# A nanobody against a bacterial phosphomevalonate dehydratase-like domain

The starting design is a 123-residue nanobody that rests all three CDR loops on its target, a bacterial phosphomevalonate dehydratase large subunit-like domain-containing protein.

Target: MIRRSDMVILGSPHFSLAEFERLAPLVAGRRAHPRVKFLITSSRLMKEAAHEAGVLAPIVDFGARITLDTCILASPMLPAEIKTLMTNSAKYAYYAPSLLGSRVTFGSLADCVRSAIEGRVVRDDSIWQPTV

Starting design: QVQLQESGGGLVQAGGSLRLSCAASERLDLLINMGWFRQAPGREREFLAQINLFFDGTYYAESVKDRTTISRDNAKNTVYLEMNNLNADDTGIYFCAASDSLGFLPELGYAYWGQGTQVTVSS

Folding the sequences together gives this model.
């Protein structure tokens, strides 16, 4: 079964410089599916640090956008056509269904990137099955 | 640091049209919202129009919505304001502004401002 993902959202509460540095090589030279909205929430300080480190360009080229100091869970600005979300944030995965009315899939950063590229939910389930 | 430069102002006849440009020093994909404001002499700055660069939504002040269009050209890092059927009340300094945040009302939360361009409507 193919499950669509209309949006990927990262950074709850704020995407750090280290997180930008992990994301950049995963997206470099790649493009998000045209229908996927890829949003990163962060602080001005962290965004400026990522810009100075040279890691924002591949992220923005991928199709991601960075918004500052915004709680998307409280925002009325999400278009009605955004029905499904994917995130690596447990906070968004827990609260978004009730607050936004969205269907949410929780996954790793790599899963979020791959899903954004393909325009559908793709998960590496090996990450979610820890060994004892 | 985003710098904004407005152009296209000047003298316009009543009933005429204007088309202003706002060139950004950075890619528009580093921004979330861009908007236009104006200030007439002795008056407070007035919001005119906003474009959300992520969702492509537009928002207009009620007083001008029927004759105003905001648009963009990503290749030129430029946002435009077109306004038709000008009258003397449209005289003022027109400012471009930009925001890198969602979740603000159109009249709040703009972090970057241009220097402004004068528009004068003659009768």
């Amino acid at each position: 079964m193919i499950r669509r993902s209309d949006m990927v959202i990262l950074g709850s509460p704020h995407f750090s410089l280290a997180e930008f540095e992990r994301l950049a090589p995963l997206v470099a030279g790649r493009r998000a599916h045209p229908r996927v909205k890829f949003l990163i929430t962060s602080s001005r300080l962290m965004k400026e640090a990522a810009h100075e480190a040279g890691v924002l360009a591949p992220i923005v080229d991928f199709g991601a956008r960075i918004t500052l100091d915004t709680c998307i869970l409280a925002s009325p600005m999400l278009p009605a056509e955004i029905k499904t979300l994917m995130t690596n944030s447990a906070k968004y995965a827990y609260y978004a269904p009730s607050l936004l009315g969205s269907r949410v899939t929780f996954g790793s950063l790599a899963d979020c990137v791959r899903s954004a590229i393909e325009g559908r939910v793709v998960r590496d389930d090996s990450i979610w099955q820890p060994t004892v | 640091q985003v710098q904004l430069q407005e152009s296209g102002g000047g003298l316009v006849q009543a009933g005429g049209s204007l088309r202003l440009s706002c060139a950004a020093s950075e890619r528009l994909d580093l921004l979330i919202n861009m908007g236009w404001f104006r200030q007439a002499p002795g008056r407070e700055r007035e919001f005119l129009a906003q474009i959300n660069l992520f969702f492509d939504g537009t928002y207009y002040a009620e007083s001008v919505k029927d004759r105003t269009t905001i648009s963009r050209d990503n290749a030129k890092n430029t946002v435009y304001l077109e306004m038709n059927n000008l009258n003397a009340d449209d005289t003022g300094i027109y400012f471009c502004a930009a925001s890198d945040s969602l979740g603000f009302l159109p009249e709040l939360g703009y972090a970057y401002w241009g220097q402004g361009t004068q528009v004068t409507v003659s009768s």

Numbering runs sequentially along each chain. In the binder, CDR1 lies against target Leu56, Val60 and Arg65, and CDR2 sets Phe54 and Phe55 around target Lys37. CDR3 hydrogen-bonds to the backbone of target Leu68 and forms salt bridges with target Arg44 and Lys47. All structures, and all verdicts on binding, are computed rather than measured. Each round mutates the best binder so far, called the reference.

## Binder position 52 and the flanking loops

Round 1 combines D29W and N52L. Binder Asp29 packs against target Val60 and salt-bridges target Arg65, while Asn52 grazes target Met77. Swapped into the reference, the pair is predicted to impair binding severely. No reliable pose emerges, so contacts cannot explain the drop.

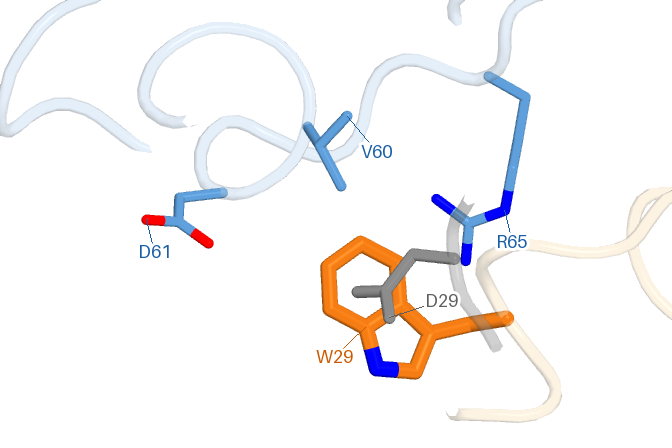
D29W beside target Val60, Asp61 and Arg65, with the old side chain gray, the new one orange and target residues blue. Here and below, any dashes link polar atoms that lie close in one sampled model; the discussion ignores those that don't recur across predictions.

Round 2 changes that lightly engaged asparagine alone. With N52Q, the binder likely ranks alongside the reference. Gln52 only brushes target Met77 and Pro79, so the longer amide seems to add little, and it is not kept.

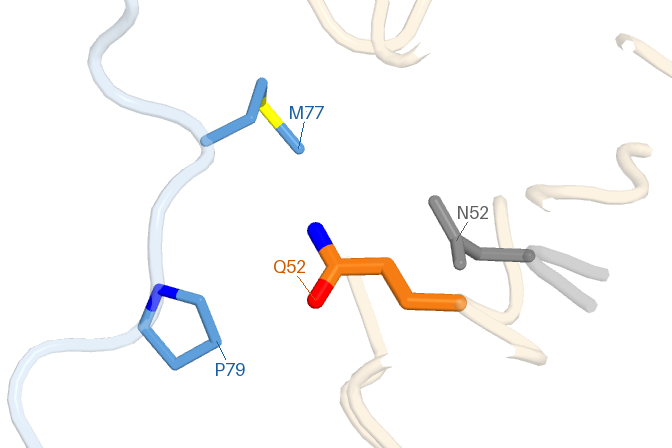
N52Q near target Met77 and Pro79.

Round 3 pairs N52M with S101Y, replacing a serine that hydrogen-bonds to target Thr70 and the Leu68 backbone. So edited, the binder is expected to bind less strongly. Its placement is uncertain. Tyrosine may crowd the serine's polar site, though methionine could also be responsible.

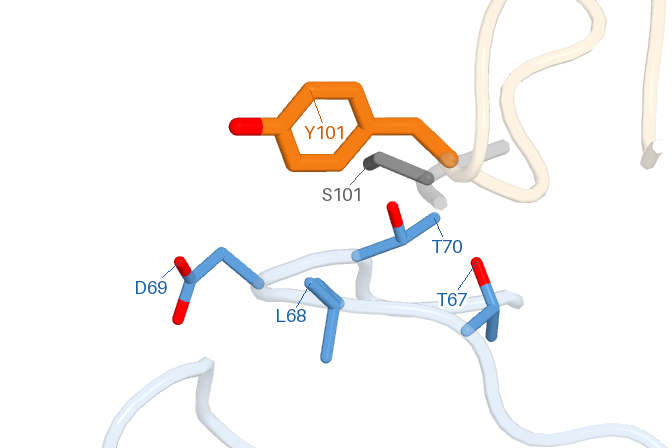
S101Y beside target Thr67 through Thr70.

## Along the target strand at Thr67

Round 4 introduces I32L and D100E. Binder Ile32 contacts target Ile66 and Thr67, while Asp100 pairs with target Arg44, Lys47 and the Leu68 backbone. Following these mutations, the target is predicted to be bound better, and this design becomes the reference. Glu100 keeps the same partners, and Leu32 retains target Thr67. The longer acid may reach the basic residues more comfortably, but neither mutation is tested alone.

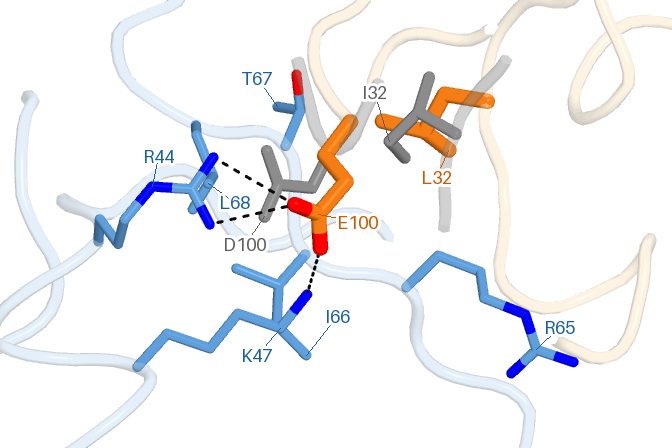
D100E and I32L with target Arg44, Lys47, Ile66, Thr67 and Leu68.

Round 5 makes L102F, where leucine rests against target Leu39, Thr67 and Met77. The swap impairs modelled binding. Phe102 gains target Thr70, Ile72, Ser75 and Leu78 but leaves Leu39, suggesting that fit matters more here than breadth of contact.

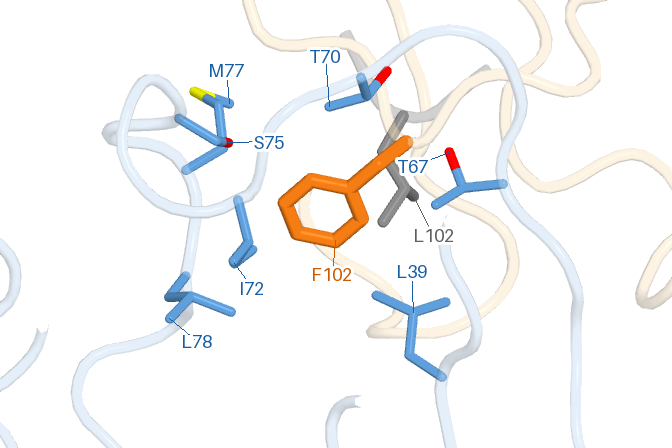
L102F among target Leu39, Thr67, Ile72, Met77 and Leu78.

Round 6 tries L32K and Y112F. Binder Leu32 touches target Thr67, and Tyr112 now only skims target Arg44. With both mutations, the binder likely ranks far below the reference. No dependable pose results. One possible cause is the lysine's positive charge close to target Arg65.

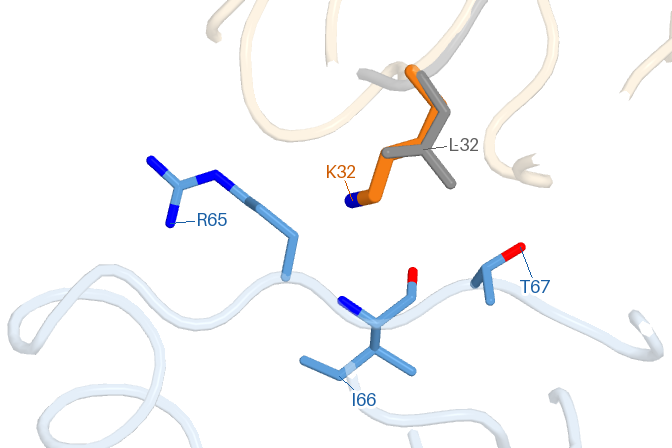
L32K, laid onto the earlier design's pose, near target Arg65, Ile66 and Thr67.

Round 7 applies S101N and Y112E to the serine bonded to target Leu68 and Thr70 and the tyrosine beside target Arg44. The edited binder is expected to bind about as strongly. Asn101 preserves those bonds and adds the target Asp69 backbone, while Glu112 finds no lasting partner. The tyrosine appears dispensable, but neither mutation is kept.

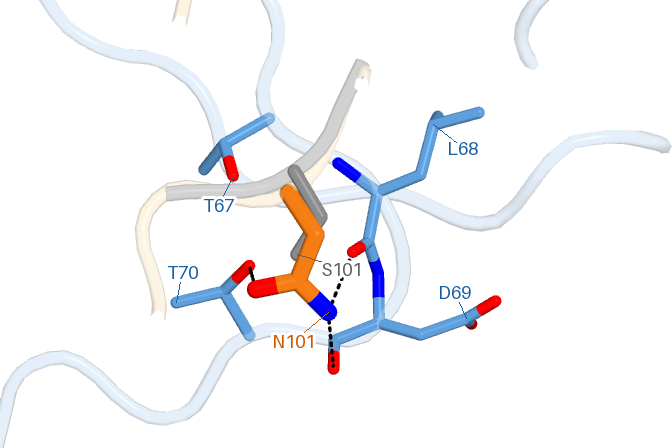
S101N beside target Leu68, Asp69 and Thr70.

## The target's helical face and the Lys37 patch

Round 8 makes L30Y, where leucine currently leans on target Arg65. Following this mutation, computed binding improves, and the design becomes the reference. Tyr30 lies against target His51, Leu56 and Val60, with its backbone hydrogen-bonded to target Lys47. The ring probably fills this largely nonpolar surface better and settles CDR1.

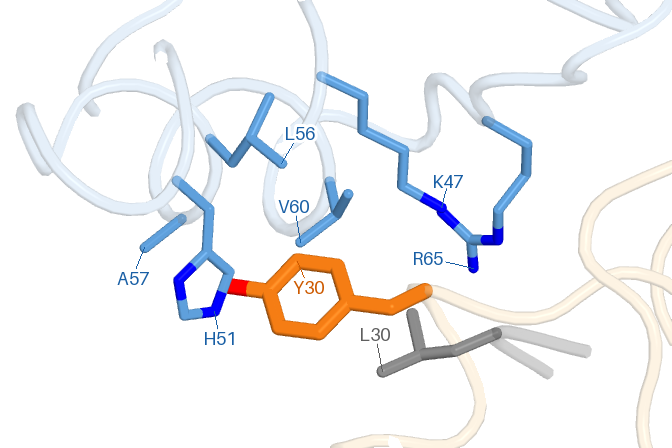
L30Y among target Lys47, His51, Leu56, Val60 and Arg65.

Round 9 combines N52G and F55G. Binder Asn52 grazes target Met77, whereas Phe55 covers target Lys37, Leu78 and Pro79. Placed in the reference, the glycines weaken predicted binding. Gly52 has no stable contact and Gly55 scarcely reaches target Lys37. Lost ring packing and a floppier loop are both plausible causes.

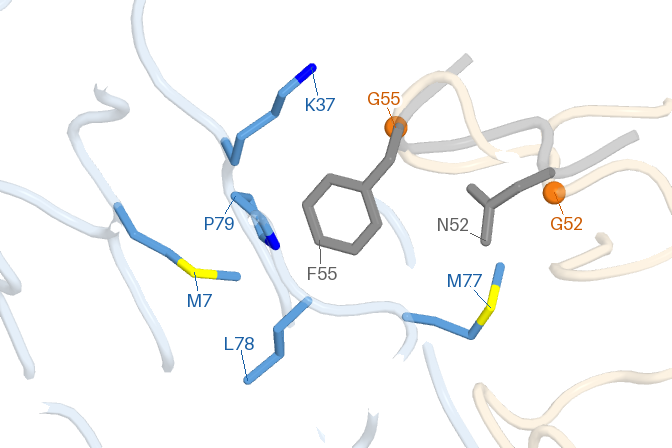
F55G and N52G near target Lys37, Met77, Leu78 and Pro79.

## Around target Arg65

Round 10 tests L32Q, with leucine now touching target Arg65 and Thr67. The variant likely ranks level with the reference, which stays. Gln32 still packs against target Thr67, so a neutral polar side chain seems acceptable here.

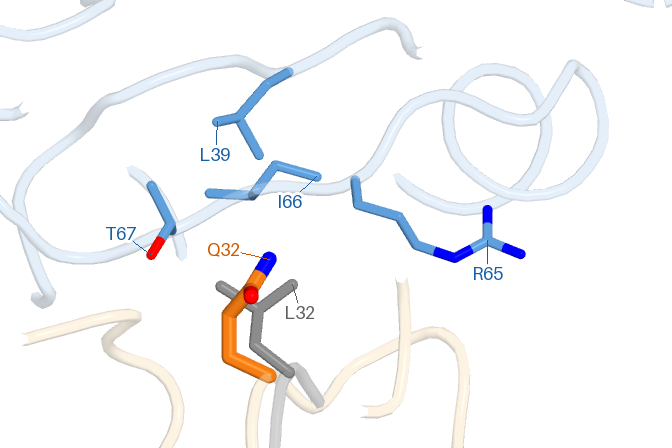
L32Q beside target Leu39, Arg65 and Thr67.

Round 11 makes D29S, removing the acid that contacts target Val60 and pairs with target Arg65. This binder is expected to hold the target about as strongly, and is not adopted. Ser29 still rests on target Arg65, implying that the salt bridge contributes little.

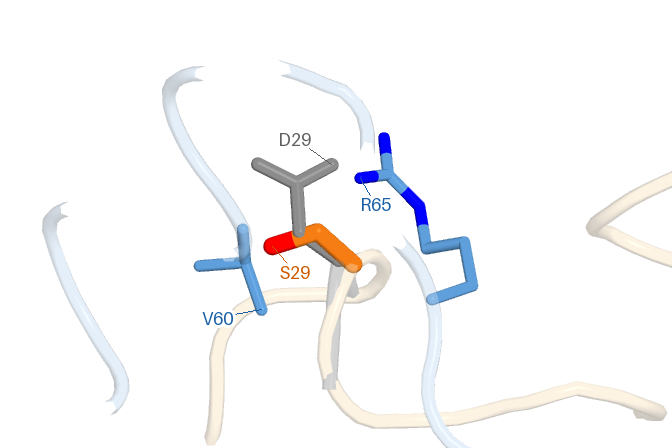
D29S with target Val60 and Arg65.

Round 12 joins F54Q and D56Y. Binder Phe54 nestles among target Met7, Lys37, Phe38, Leu39 and Arg65, while Asp56 just reaches target Lys37. Following these mutations, predicted binding is far worse. Gln54 retains only target Leu39 and Arg65, and Tyr56 makes no steady contact. Losing the ring from this largely hydrophobic site is the likeliest cause, although it is not isolated.

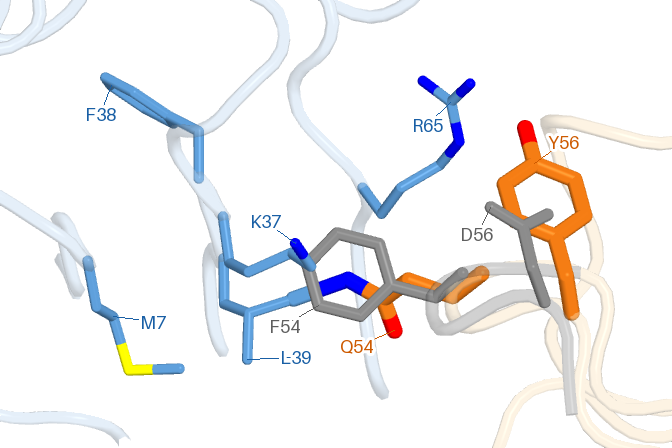
F54Q and D56Y among target Met7, Lys37, Phe38, Leu39 and Arg65.

Round 13 pairs Y30L with S101D. Binder Tyr30 covers target His51, Leu56 and Val60, and Ser101 now lightly meets target Thr67 through Asp69. With this pair, the binder likely falls far below the reference. Leu30 shifts back to target Arg65, and Asp101 remains loosely engaged. Undoing the tyrosine packing probably hurts, and an acid beside target Asp69 may compound the loss.

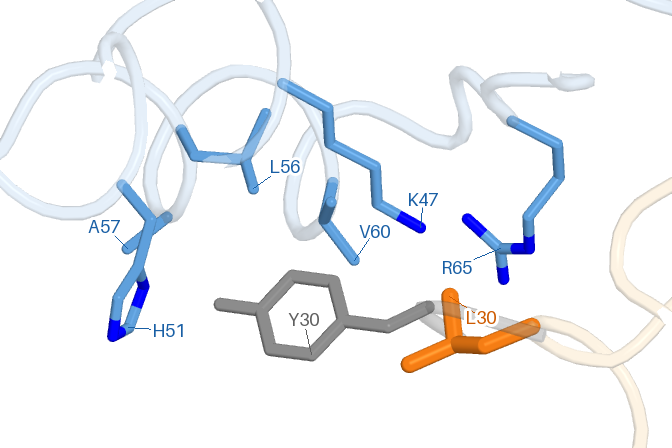
Y30L with target His51, Leu56, Val60 and Arg65.

## The rim and neighboring contacts

Round 14 makes R27L and Y59F. Binder Arg27 salt-bridges target Asp61, and Tyr59 touches target Met77. So mutated, the binder is predicted to bind about as well. Neither new residue holds a contact, suggesting that both interactions are optional. The reference stands.

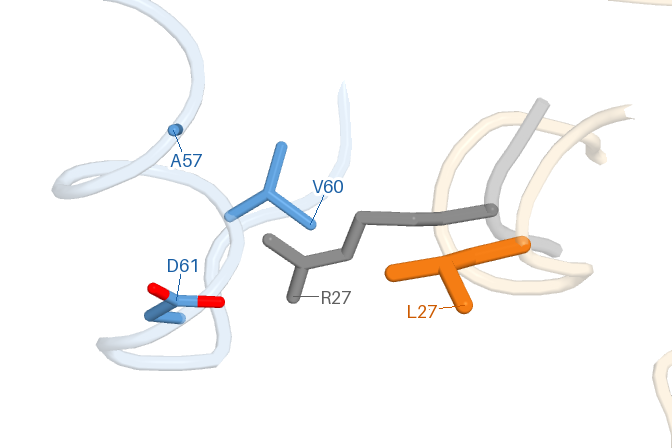
R27L near target Ala57, Val60 and Asp61.

Round 15 tries G103N at a glycine whose backbone bonds to target Asp69. Afterward, computed binding is about the same. Asn103 only brushes target Ser75, Pro76 and Met77, apparently too lightly to help, and is not retained.

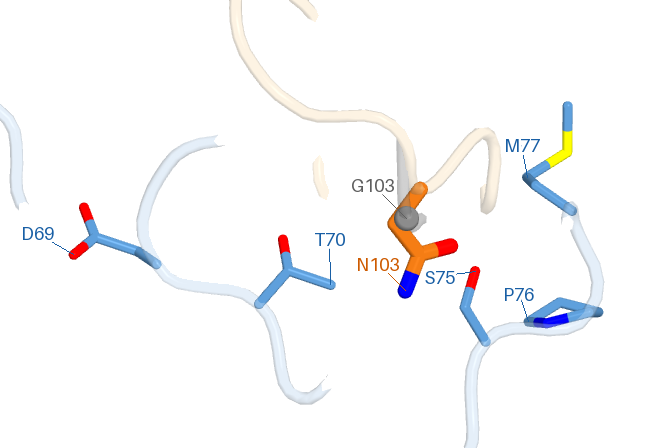
G103N near target Asp69, Ser75, Pro76 and Met77.

Round 16 introduces G57R and L108S at positions with no steady target contact. Swapped in together, they boost predicted binding and are carried forward. Arg57 packs against target Pro79 and salt-bridges target Glu81, while Ser108 stays unengaged. The contacts point to arginine, though an indirect contribution from serine remains possible.

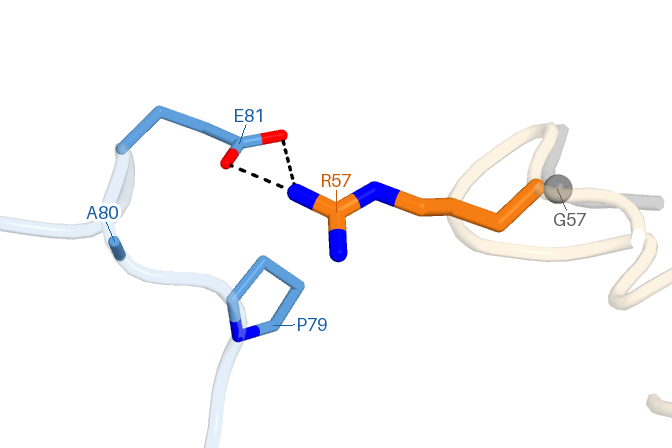
G57R beside target Pro79, Ala80 and Glu81.

Round 17 tests D29W alone, again replacing the acid against target Val60 and Arg65. With it, the binder likely ranks below the reference. Trp29 touches both residues and adds a backbone hydrogen bond to target Arg65, but binder Tyr30 loses target His51. Since serine is tolerated here, bulk is a likelier problem than lost charge.

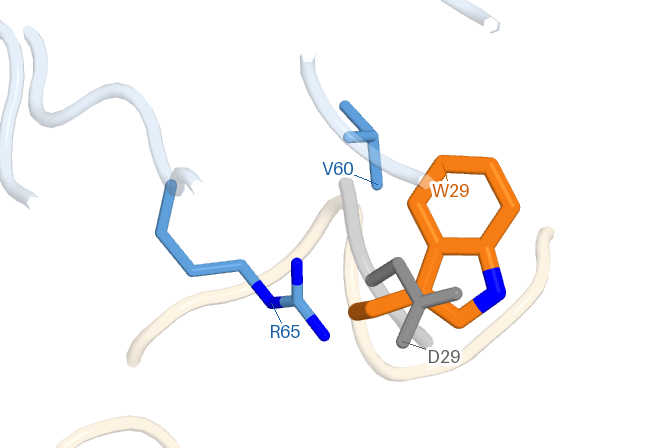
D29W against target Val60 and Arg65.

Round 18 makes F55T, where the ring lies on target Lys37 and Pro79. The edited binder is expected to bind less strongly. Thr55 keeps only target Pro79, and neighboring binder residues Phe54 and Arg57 lose some packing. Like glycine, threonine is probably too small to span this patch.

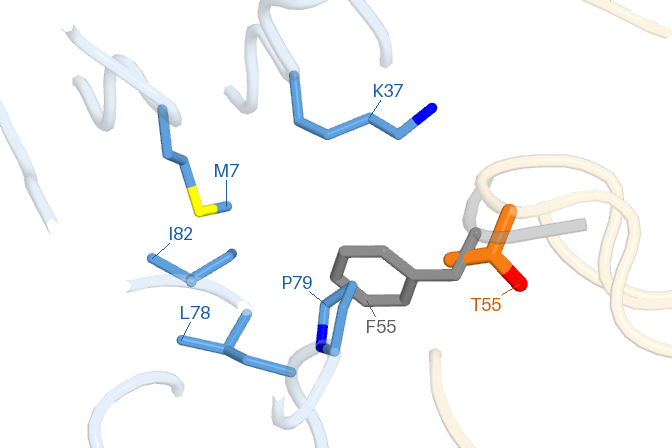
F55T among target Met7, Lys37, Leu78 and Pro79.

## The whole interface

The best design comes from round 16. It carries L30Y, I32L, G57R, D100E and L108S, and is predicted to bind far better than the start.

Final design: QVQLQESGGGLVQAGGSLRLSCAASERLDYLLNMGWFRQAPGREREFLAQINLFFDRTYYAESVKDRTTISRDNAKNTVYLEMNNLNADDTGIYFCAASESLGFLPESGYAYWGQGTQVTVSS

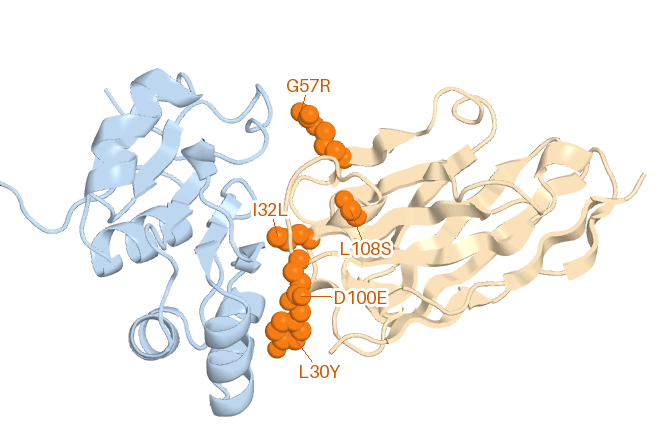
The final complex, with the target pale blue, the binder pale orange and side chains that differ from the start as orange spheres.

The predictions favor aromatic rings at binder positions 30, 54 and 55: tyrosine on the target's helical face and phenylalanines around target Lys37. They also favor leucine at 102 against target Leu39. Binder Glu100 facing target Arg44 and Lys47, and Arg57 facing target Glu81, supply complementary charges, although each is tested only alongside another mutation.

Leucine or glutamine suits binder position 32, serine or asparagine suits 101, and the salt bridges from 27 and 29 appear optional. The predictions disfavor tryptophan at 29, phenylalanine at 102 and small side chains at 55. Less certainly, because the evidence comes from paired mutations, they also discourage lysine at 32, glutamine at 54, and tyrosine or aspartate at 101.